Designing a minibinder against a DUF1653 protein

A methionine sat in the middle of the site, on a helix it shared with an alanine, leucines and charged side chains. It belonged to the target, a DUF1653 domain-containing protein from Eubacteriales, and both helices of a 74-residue minibinder leaned against it. All structures and binding effects described here were computed, and none was observed in an experiment.

Target sequence: MTQKTVNAGEFYKHFKGQLYQVRALAENSEDNTPMVVYQAMYAPFKIWVRPLSTFLEKLDKEKYPDAAQEYRFERIILDDRQNTEAAEPDIVQSEKSAAVTNTIHPEEAITVSDEEITDALLSGQVERKLSGKISDNQLAAKGLMIFLDAENYHDKRHIFSSLEPYLNDTILNNIAVTLDLVLDEGSPEQHFDTILNCLETHEHYECNRLR

Starting binder: SVKKARFIFVYKDGSIRILDVEASSEEDFEKVLAEIKRLTDEAYEKGDDGAMLQLVNAYYIMYELRREWREENQ

Modelled complex:
């Protein structure tokens, strides 16, 4: 039976045995050819693209007479891909082993709650309250989510200001987009200051409207 | 209108998760934001900082898509 549709998230086995996962469907911008973007499920996890028609094509048995597979790519259902007995010895199934993989010494650090992180960010006391309890990357990720969720620009400005040591230029550009702000070419420090000024302006108008 | 997005998260254990979004209501956006937050908490518990940064990027993109959707449906 011919497989006529391809969706992101589906796993396909190439006729040579390698596993791939479809990441996206796309179009070639020059000729509108439908394309499949897919990723190798083995190191180095390279991302490939090819026309949808050739992704779905039947395998040329004259060229590949020993292939067991009818199609170049055949869909497989990977019920529990983290349980796969792959060559990688440290593959950990996230949903099943989250509690078991915590090899915490009785006196070692525990995870910091979102409430503790929010309090530290709003008060500008990140180093004092969170030092040694959370990594810089964890704080950047959690802090950015707290920034986006904040209900007013007063809080957004304080949170953003507290995050300064943990933001890279990629994150700064993403934040600028959410504010309809185009960043000029410049240093991360200049980008931070531009965004901060924008937030302060929003905060000023917010305070004047009385809420 | 309907907003569509596809997010691909690569975890430190080599596993990959795809989140396909098709959102056309406030409730749809809220469900997607909640799912991304849940996945972020999962990555946090595992100490997977790289996955957390990818997930927060998806979170910001969903905020932008919701803003666009709201402007189109005012």
């Amino acid at each position: 039976m011919t497989q006529k549709t391809v969706n992101a998230g589906e796993f396909y086995k190439h006729f040579k045995g390698q596993l791939y996962q479809v990441r996206a469907l796309a179009e070639n911008s020059e000729d509108n050819t439908p394309m499949v973007v897919y990723q190798a499920m083995y190191a180095p996890f390279k991302i490939w693209v090819r026309p949808l028609s050739t992704f779905l094509e039947k395998l040329d048995k004259e060229k590949y007479p020993d292939a067991a597979q009818e199609y170049r790519f055949e869909r497989i259902i990977l019920d529990d891909r983290q349980n796969t007995e792959a060559a990688e010895p440290d593959i950990v199934q996230s949903e099943k082993s989250a509690a078991v993989t915590n090899t915490i010494h009785p006196e070692e650090a525990i995870t910091v709650s979102d409430e503790e992180i929010t309090d530290a960010l709003l008060s500008g006391q990140v180093e004092r309250k969170l030092s040694g309890k959370i990594s810089d990357n964890q704080l950047a990720a959690k802090g950015l989510m707290i920034f986006l969720d904040a209900e007013n620009y007063h809080d957004k400005r304080h949170i953003f200001s507290s995050l300064e040591p943990y933001l890279n230029d990629t994150i700064l550009n993403n934040i600028a987009v959410t504010l309809d702000l185009v960043l000029d070419e410049g240093s991360p420090e200049q980008h931070f200051d531009t965004i901060l000024n924008c937030l302060e302006t929003h905060e000023h108008y917010e305070c004047n409207r009385l809420r | 209108s309907v907003k569509k997005a596809r997010f691909i998260f690569v975890y430190k254990d080599g596993s990959i998760r795809i989140l396909d979004v098709e959102a056309s209501s406030e409730e749809d956006f809220e469900k997607v934001l909640a799912e991304i937050k849940r996945l972020t908490d999962e990555a946090y518990e595992k100490g997977d900082d790289g996955a957390m940064l990818q997930l927060v990027n998806a979170y910001y993109i969903m905020y932008e898509l919701r803003r666009e959707w709201r402007e189109e449906n005012q």

Each candidate was made from the current lead, initially the starting binder. Mutated positions always refer to the binder.

The first candidate changed D to N at position 49, a loop residue that hydrogen-bonded to the target's S135 and touched N137 and Q138. Predicted affinity decreased sharply. The complex could no longer be modelled reliably. Asparagine has nearly the shape of aspartate, so the charge or hydrogen-bonding pattern probably mattered.

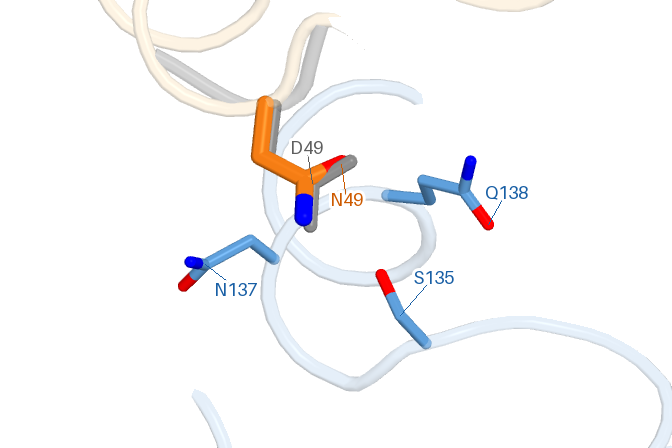
D to N at position 49, overlaid on the earlier pose, with the old side chain gray, the new one orange and target S135, N137 and Q138 blue. These views use one predicted model apiece and draw its polar contacts as dashes; the text follows the consensus of the predictions, so the two can differ.

Next came M to Y at position 52 and Y to N at position 60, both in the second helix. M52 had rested on the target's Q138, A141 and K142, and Y60 on its N174, V177 and T178. The modelled interaction got much weaker, with no dependable placement of the binder. Crowding at 52, lost aromatic packing at 60, or both could have been responsible.

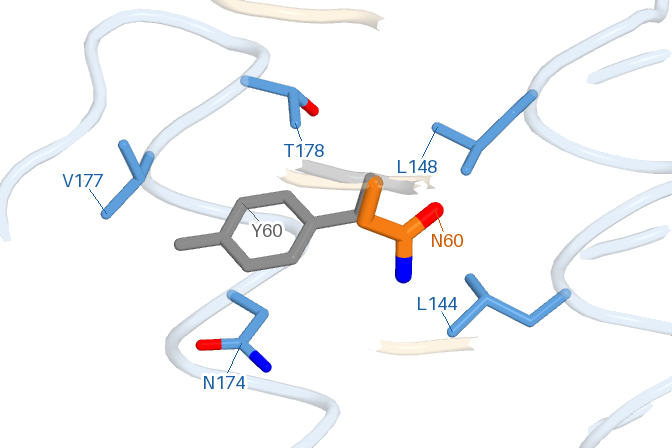
Y to N at position 60, overlaid on the earlier pose near target N174, V177 and T178.

Another pair combined D to W at position 20, in the second strand, with E to T at position 42, in the first helix. Neither original residue consistently touched the target. The pair was predicted to be strongly deleterious, and the binding geometry became uncertain. The contacts did not explain why.

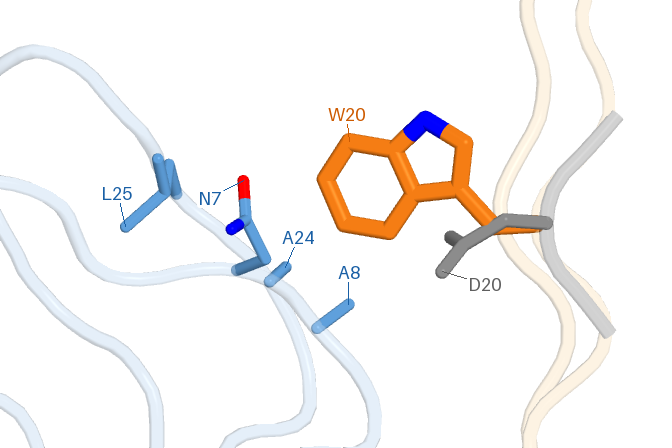
D to W at position 20, overlaid on the earlier pose near target N7, A8, A24 and L25.

The fourth candidate carried Y to M at position 44 and Y to H at position 63. In the first helix, Y44 had touched the target's T111, I134, Q138 and K142 and hydrogen-bonded to the V112 backbone. In the second, Y63 had leaned on the target's L148, hydrogen-bonding to its backbone and to D149. Predicted affinity increased, and this became the current lead. M44 retained I134, Q138 and K142, while H63 kept the L148 packing and the D149 bond. The binder shifted, bringing its I8 onto the target's L19. Smaller side chains may have let it settle better, though neither mutation could be credited alone.

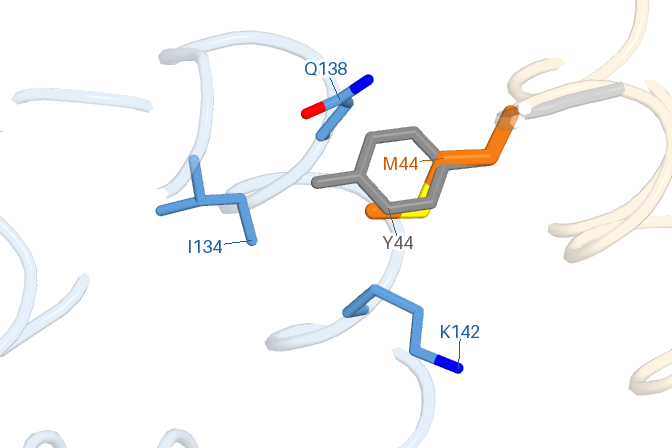
Y to M at position 44, with the old binder overlaid on the new pose beside target I134, Q138 and K142.

T to Y at position 40 was then paired with H to Y at position 63. T40, in the first helix, had pressed against the target's central M145, while H63 engaged its L148 and D149. The modelled interaction became far weaker, leaving no trustworthy complex. Since the starting binder had accommodated Y63, a bulky ring crowding M145 was the likelier cause, although it was not tested separately.

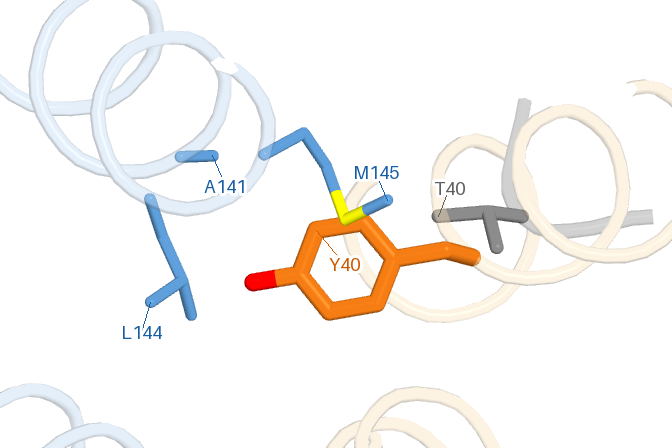
T to Y at position 40, beside target A141, L144 and M145.

In the first strand, I to V at position 8 shortened a side chain touching the target's F11, L19 and L78. This was predicted to be neutral, and the current lead stayed. After a shift, valine reached only L78, suggesting that the other contacts contributed little.

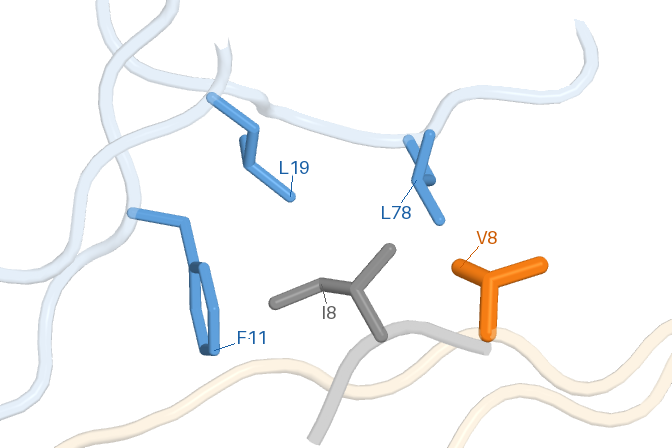
I to V at position 8, with target F11, L19 and L78.

L to K at position 55 replaced a second-helix residue that just grazed the target's M145. Predicted affinity fell steeply, and no convincing arrangement emerged. Leucine may have supported the binder's own hydrophobic packing, where a charge would be costly.

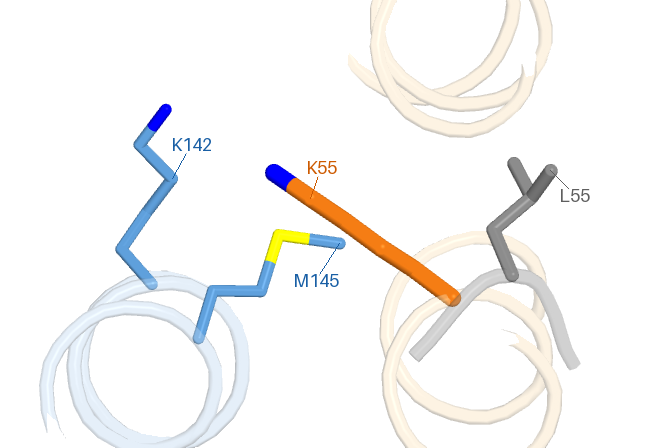
L to K at position 55, overlaid on the earlier pose near target K142 and M145.

Farther along that helix, R to E at position 67 reversed the charge of a residue hydrogen-bonded to the backbone of the target's T178. The modelled interaction got weaker. The binder moved, and glutamate found no lasting partner, probably because it could not donate that bond and was repelled by the target's nearby D180.

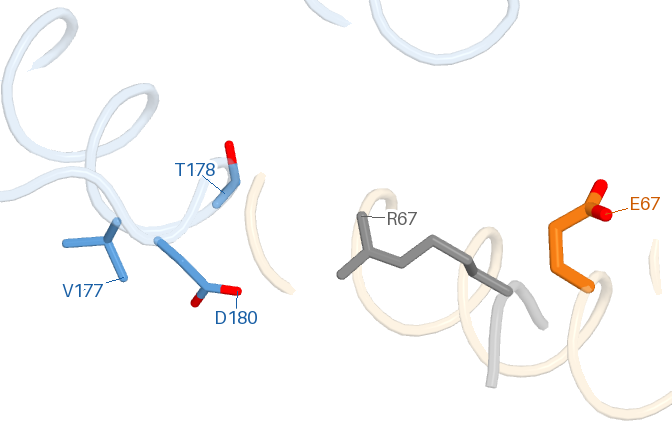
R to E at position 67, near target V177, T178 and D180.

The ninth candidate changed I to S at position 18, where the second strand met the target's L78. Predicted affinity was about the same, and the mutation was not kept. Serine still touched L78 in a shifted complex, so a large hydrophobic side chain seemed unnecessary there.

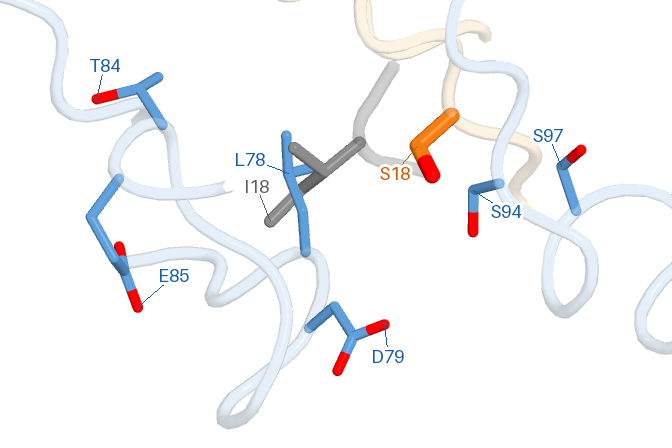
I to S at position 18, with target residues including L78 and D79.

On the same strand, I to V at position 16 trimmed a residue with no regular target partner. The modelled interaction held level, leaving the current lead in place. Valine brushed the target's L78 and the binder's K37 moved against the target's M145, apparently without net benefit.

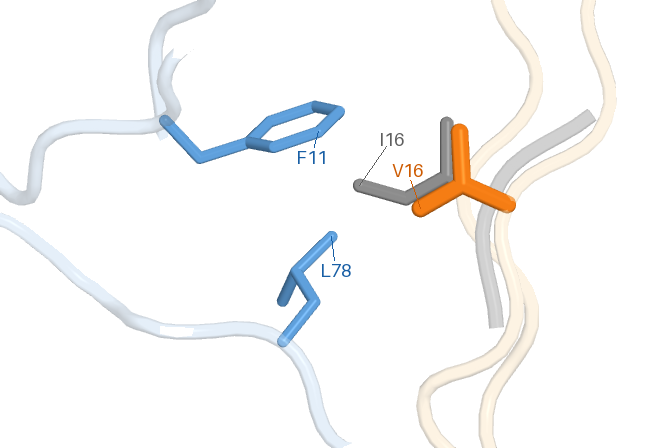
I to V at position 16, with the old binder overlaid on the new pose near target F11 and L78.

Q to T at position 54 altered a second-helix residue that made no sustained contact with the target. It was predicted to be neutral and was set aside. The binder shifted, but threonine also stayed out of the interface, which probably explained the tolerance.

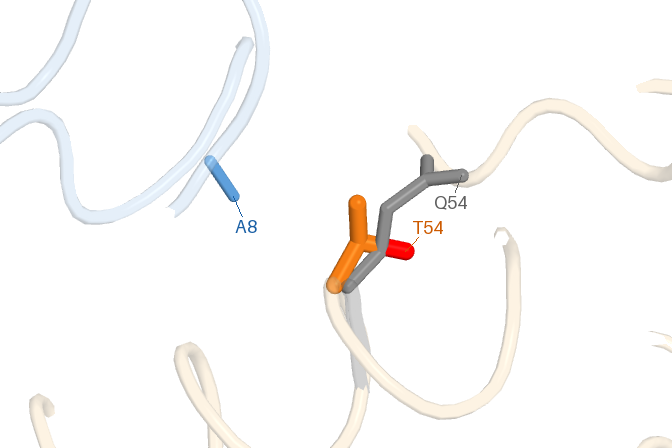
Q to T at position 54, with the old binder overlaid on the new pose near target A8.

I to V at position 16 returned alongside D to G at position 41. I16 lacked a stable contact, whereas D41, in the first helix, formed a salt bridge with the target's K142. Predicted affinity decreased. Neither new residue held onto the target in the shifted complex. Because the valine alone had been neutral, glycine was the likely cause, removing the bridge and perhaps loosening the helix.

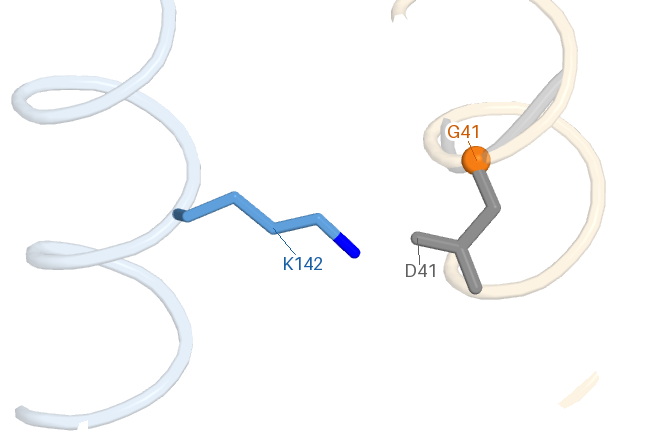
D to G at position 41, with the old binder overlaid on the new pose beside target K142.

Y to L at position 59 replaced a second-helix ring that lay across the target's M145, L148 and D149 and hydrogen-bonded to D149. The mutation was predicted to be highly deleterious, and the binder could not be placed with confidence. Leucine offered neither the broad ring nor the hydroxyl that presumably suited this partly hydrophobic, partly acidic patch.

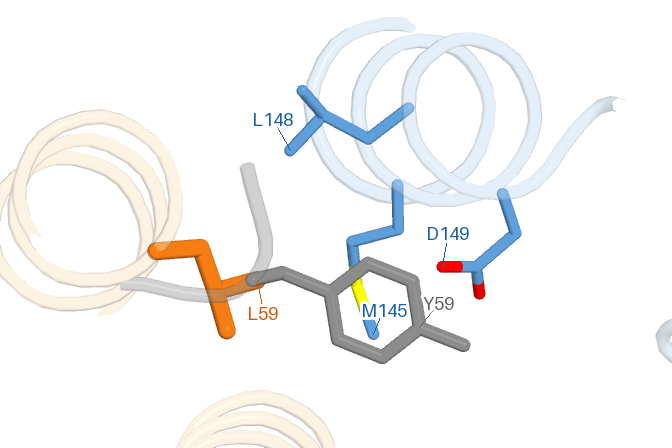
Y to L at position 59, against target M145, L148 and D149.

In the first helix, R to H at position 38 changed a residue without a persistent target contact. Predicted affinity was essentially unchanged, and the current lead remained. Histidine found no partner either, despite a shift, consistent with a position outside the interface.

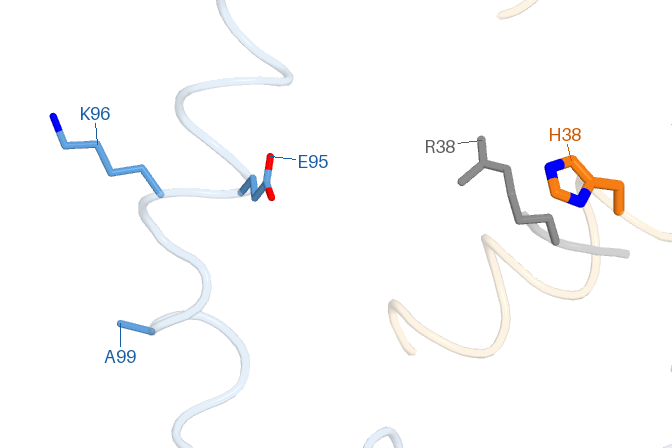
R to H at position 38, with target E95, K96 and A99.

The next candidate changed M to P at position 52, early in the second helix, where methionine rested on the target's Q138 and A141. The modelled interaction got stronger, making this the current lead. Proline only skimmed those residues, but the repositioned binder gained backbone hydrogen bonds linking its D48 to the target's Q138 and its D49 to the target's N137. Its I8 left the target's L19. Proline often suits the start of a helix, and its compact, rigid ring may have helped seat the adjoining loop. A preference for compactness would also fit the earlier candidate with tyrosine here.

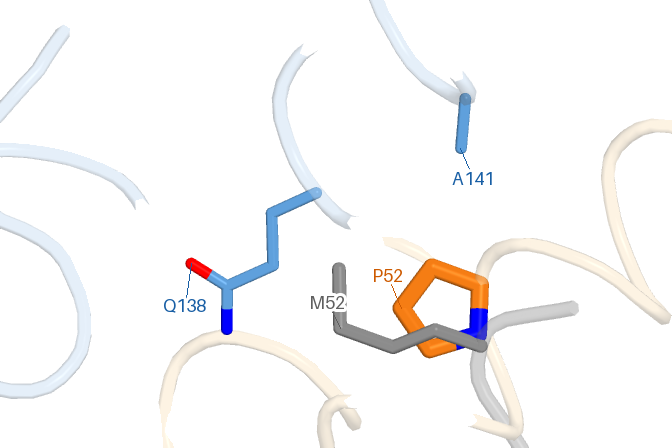
M to P at position 52, beside target Q138 and A141.

One turn along, V to A at position 56 shrank a side chain facing the target's A141, L144 and M145. Predicted affinity rose, and this candidate took over as the current lead. Alanine kept A141 and M145 but gave up L144, while a shift brought the binder's L53 onto A141. Less bulk probably allowed the helices to nest more closely.

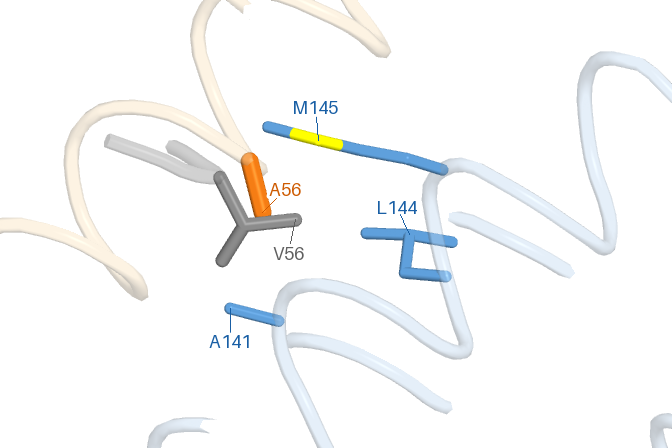
V to A at position 56, facing target A141, L144 and M145.

I to R at position 36 replaced a first-helix residue in glancing contact with the target's M145. The modelled interaction weakened greatly, and no reliable complex was found. As at position 55, a long, charged side chain may have disrupted hydrophobic packing just behind the interface.

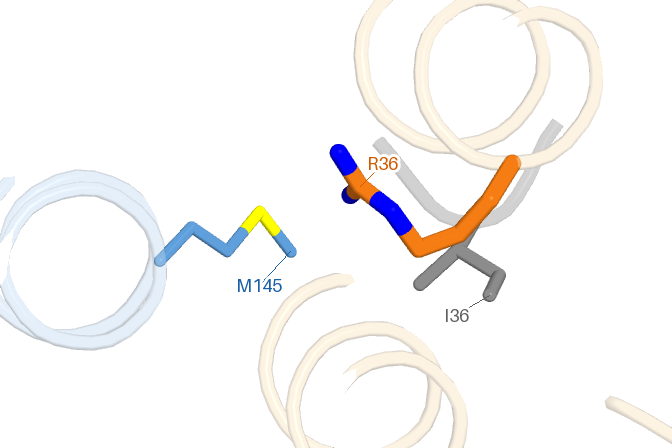
I to R at position 36, near target M145.

The best design overall therefore carried Y to M at position 44, M to P at position 52, V to A at position 56 and Y to H at position 63. Its interface was modelled with confidence, and its predicted affinity was far above that of the starting binder.

Final binder: SVKKARFIFVYKDGSIRILDVEASSEEDFEKVLAEIKRLTDEAMEKGDDGAPLQLANAYYIMHELRREWREENQ

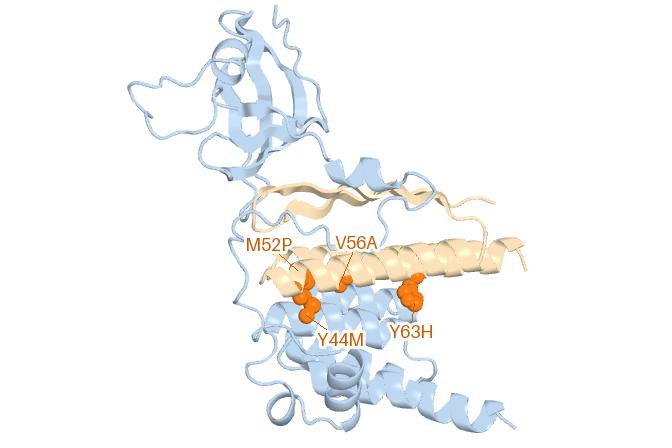
The final complex, with the target pale blue, the binder pale orange and side chains that differ from the start as orange spheres.

The predictions favored a binder that surrounded the target's M145 with modest side chains at 40 and 56 and a tyrosine at 59 that also hydrogen-bonded to the target's D149. They preferred proline at 52 and, as a pair, methionine at 44 and histidine at 63. Around this center, they favored complementary polar groups: binder D49 with target S135, binder D41 with target K142, and binder R67 with target D180. The binder's K37 also bridged to the target's D149, and its Y60 covered the target's N174, V177 and T178, though neither was tested alone.

The substitutions tried at binder positions 8, 16, 18, 38 and 54 made little predicted difference. The changes to avoid, by these predictions, were positive charges at 36 or 55, loss of the aspartates at 41 or 49, charge reversal at 67, leucine in place of the ring at 59, and probably extra bulk at 40 or 52, where the binder sat close to the target's helix.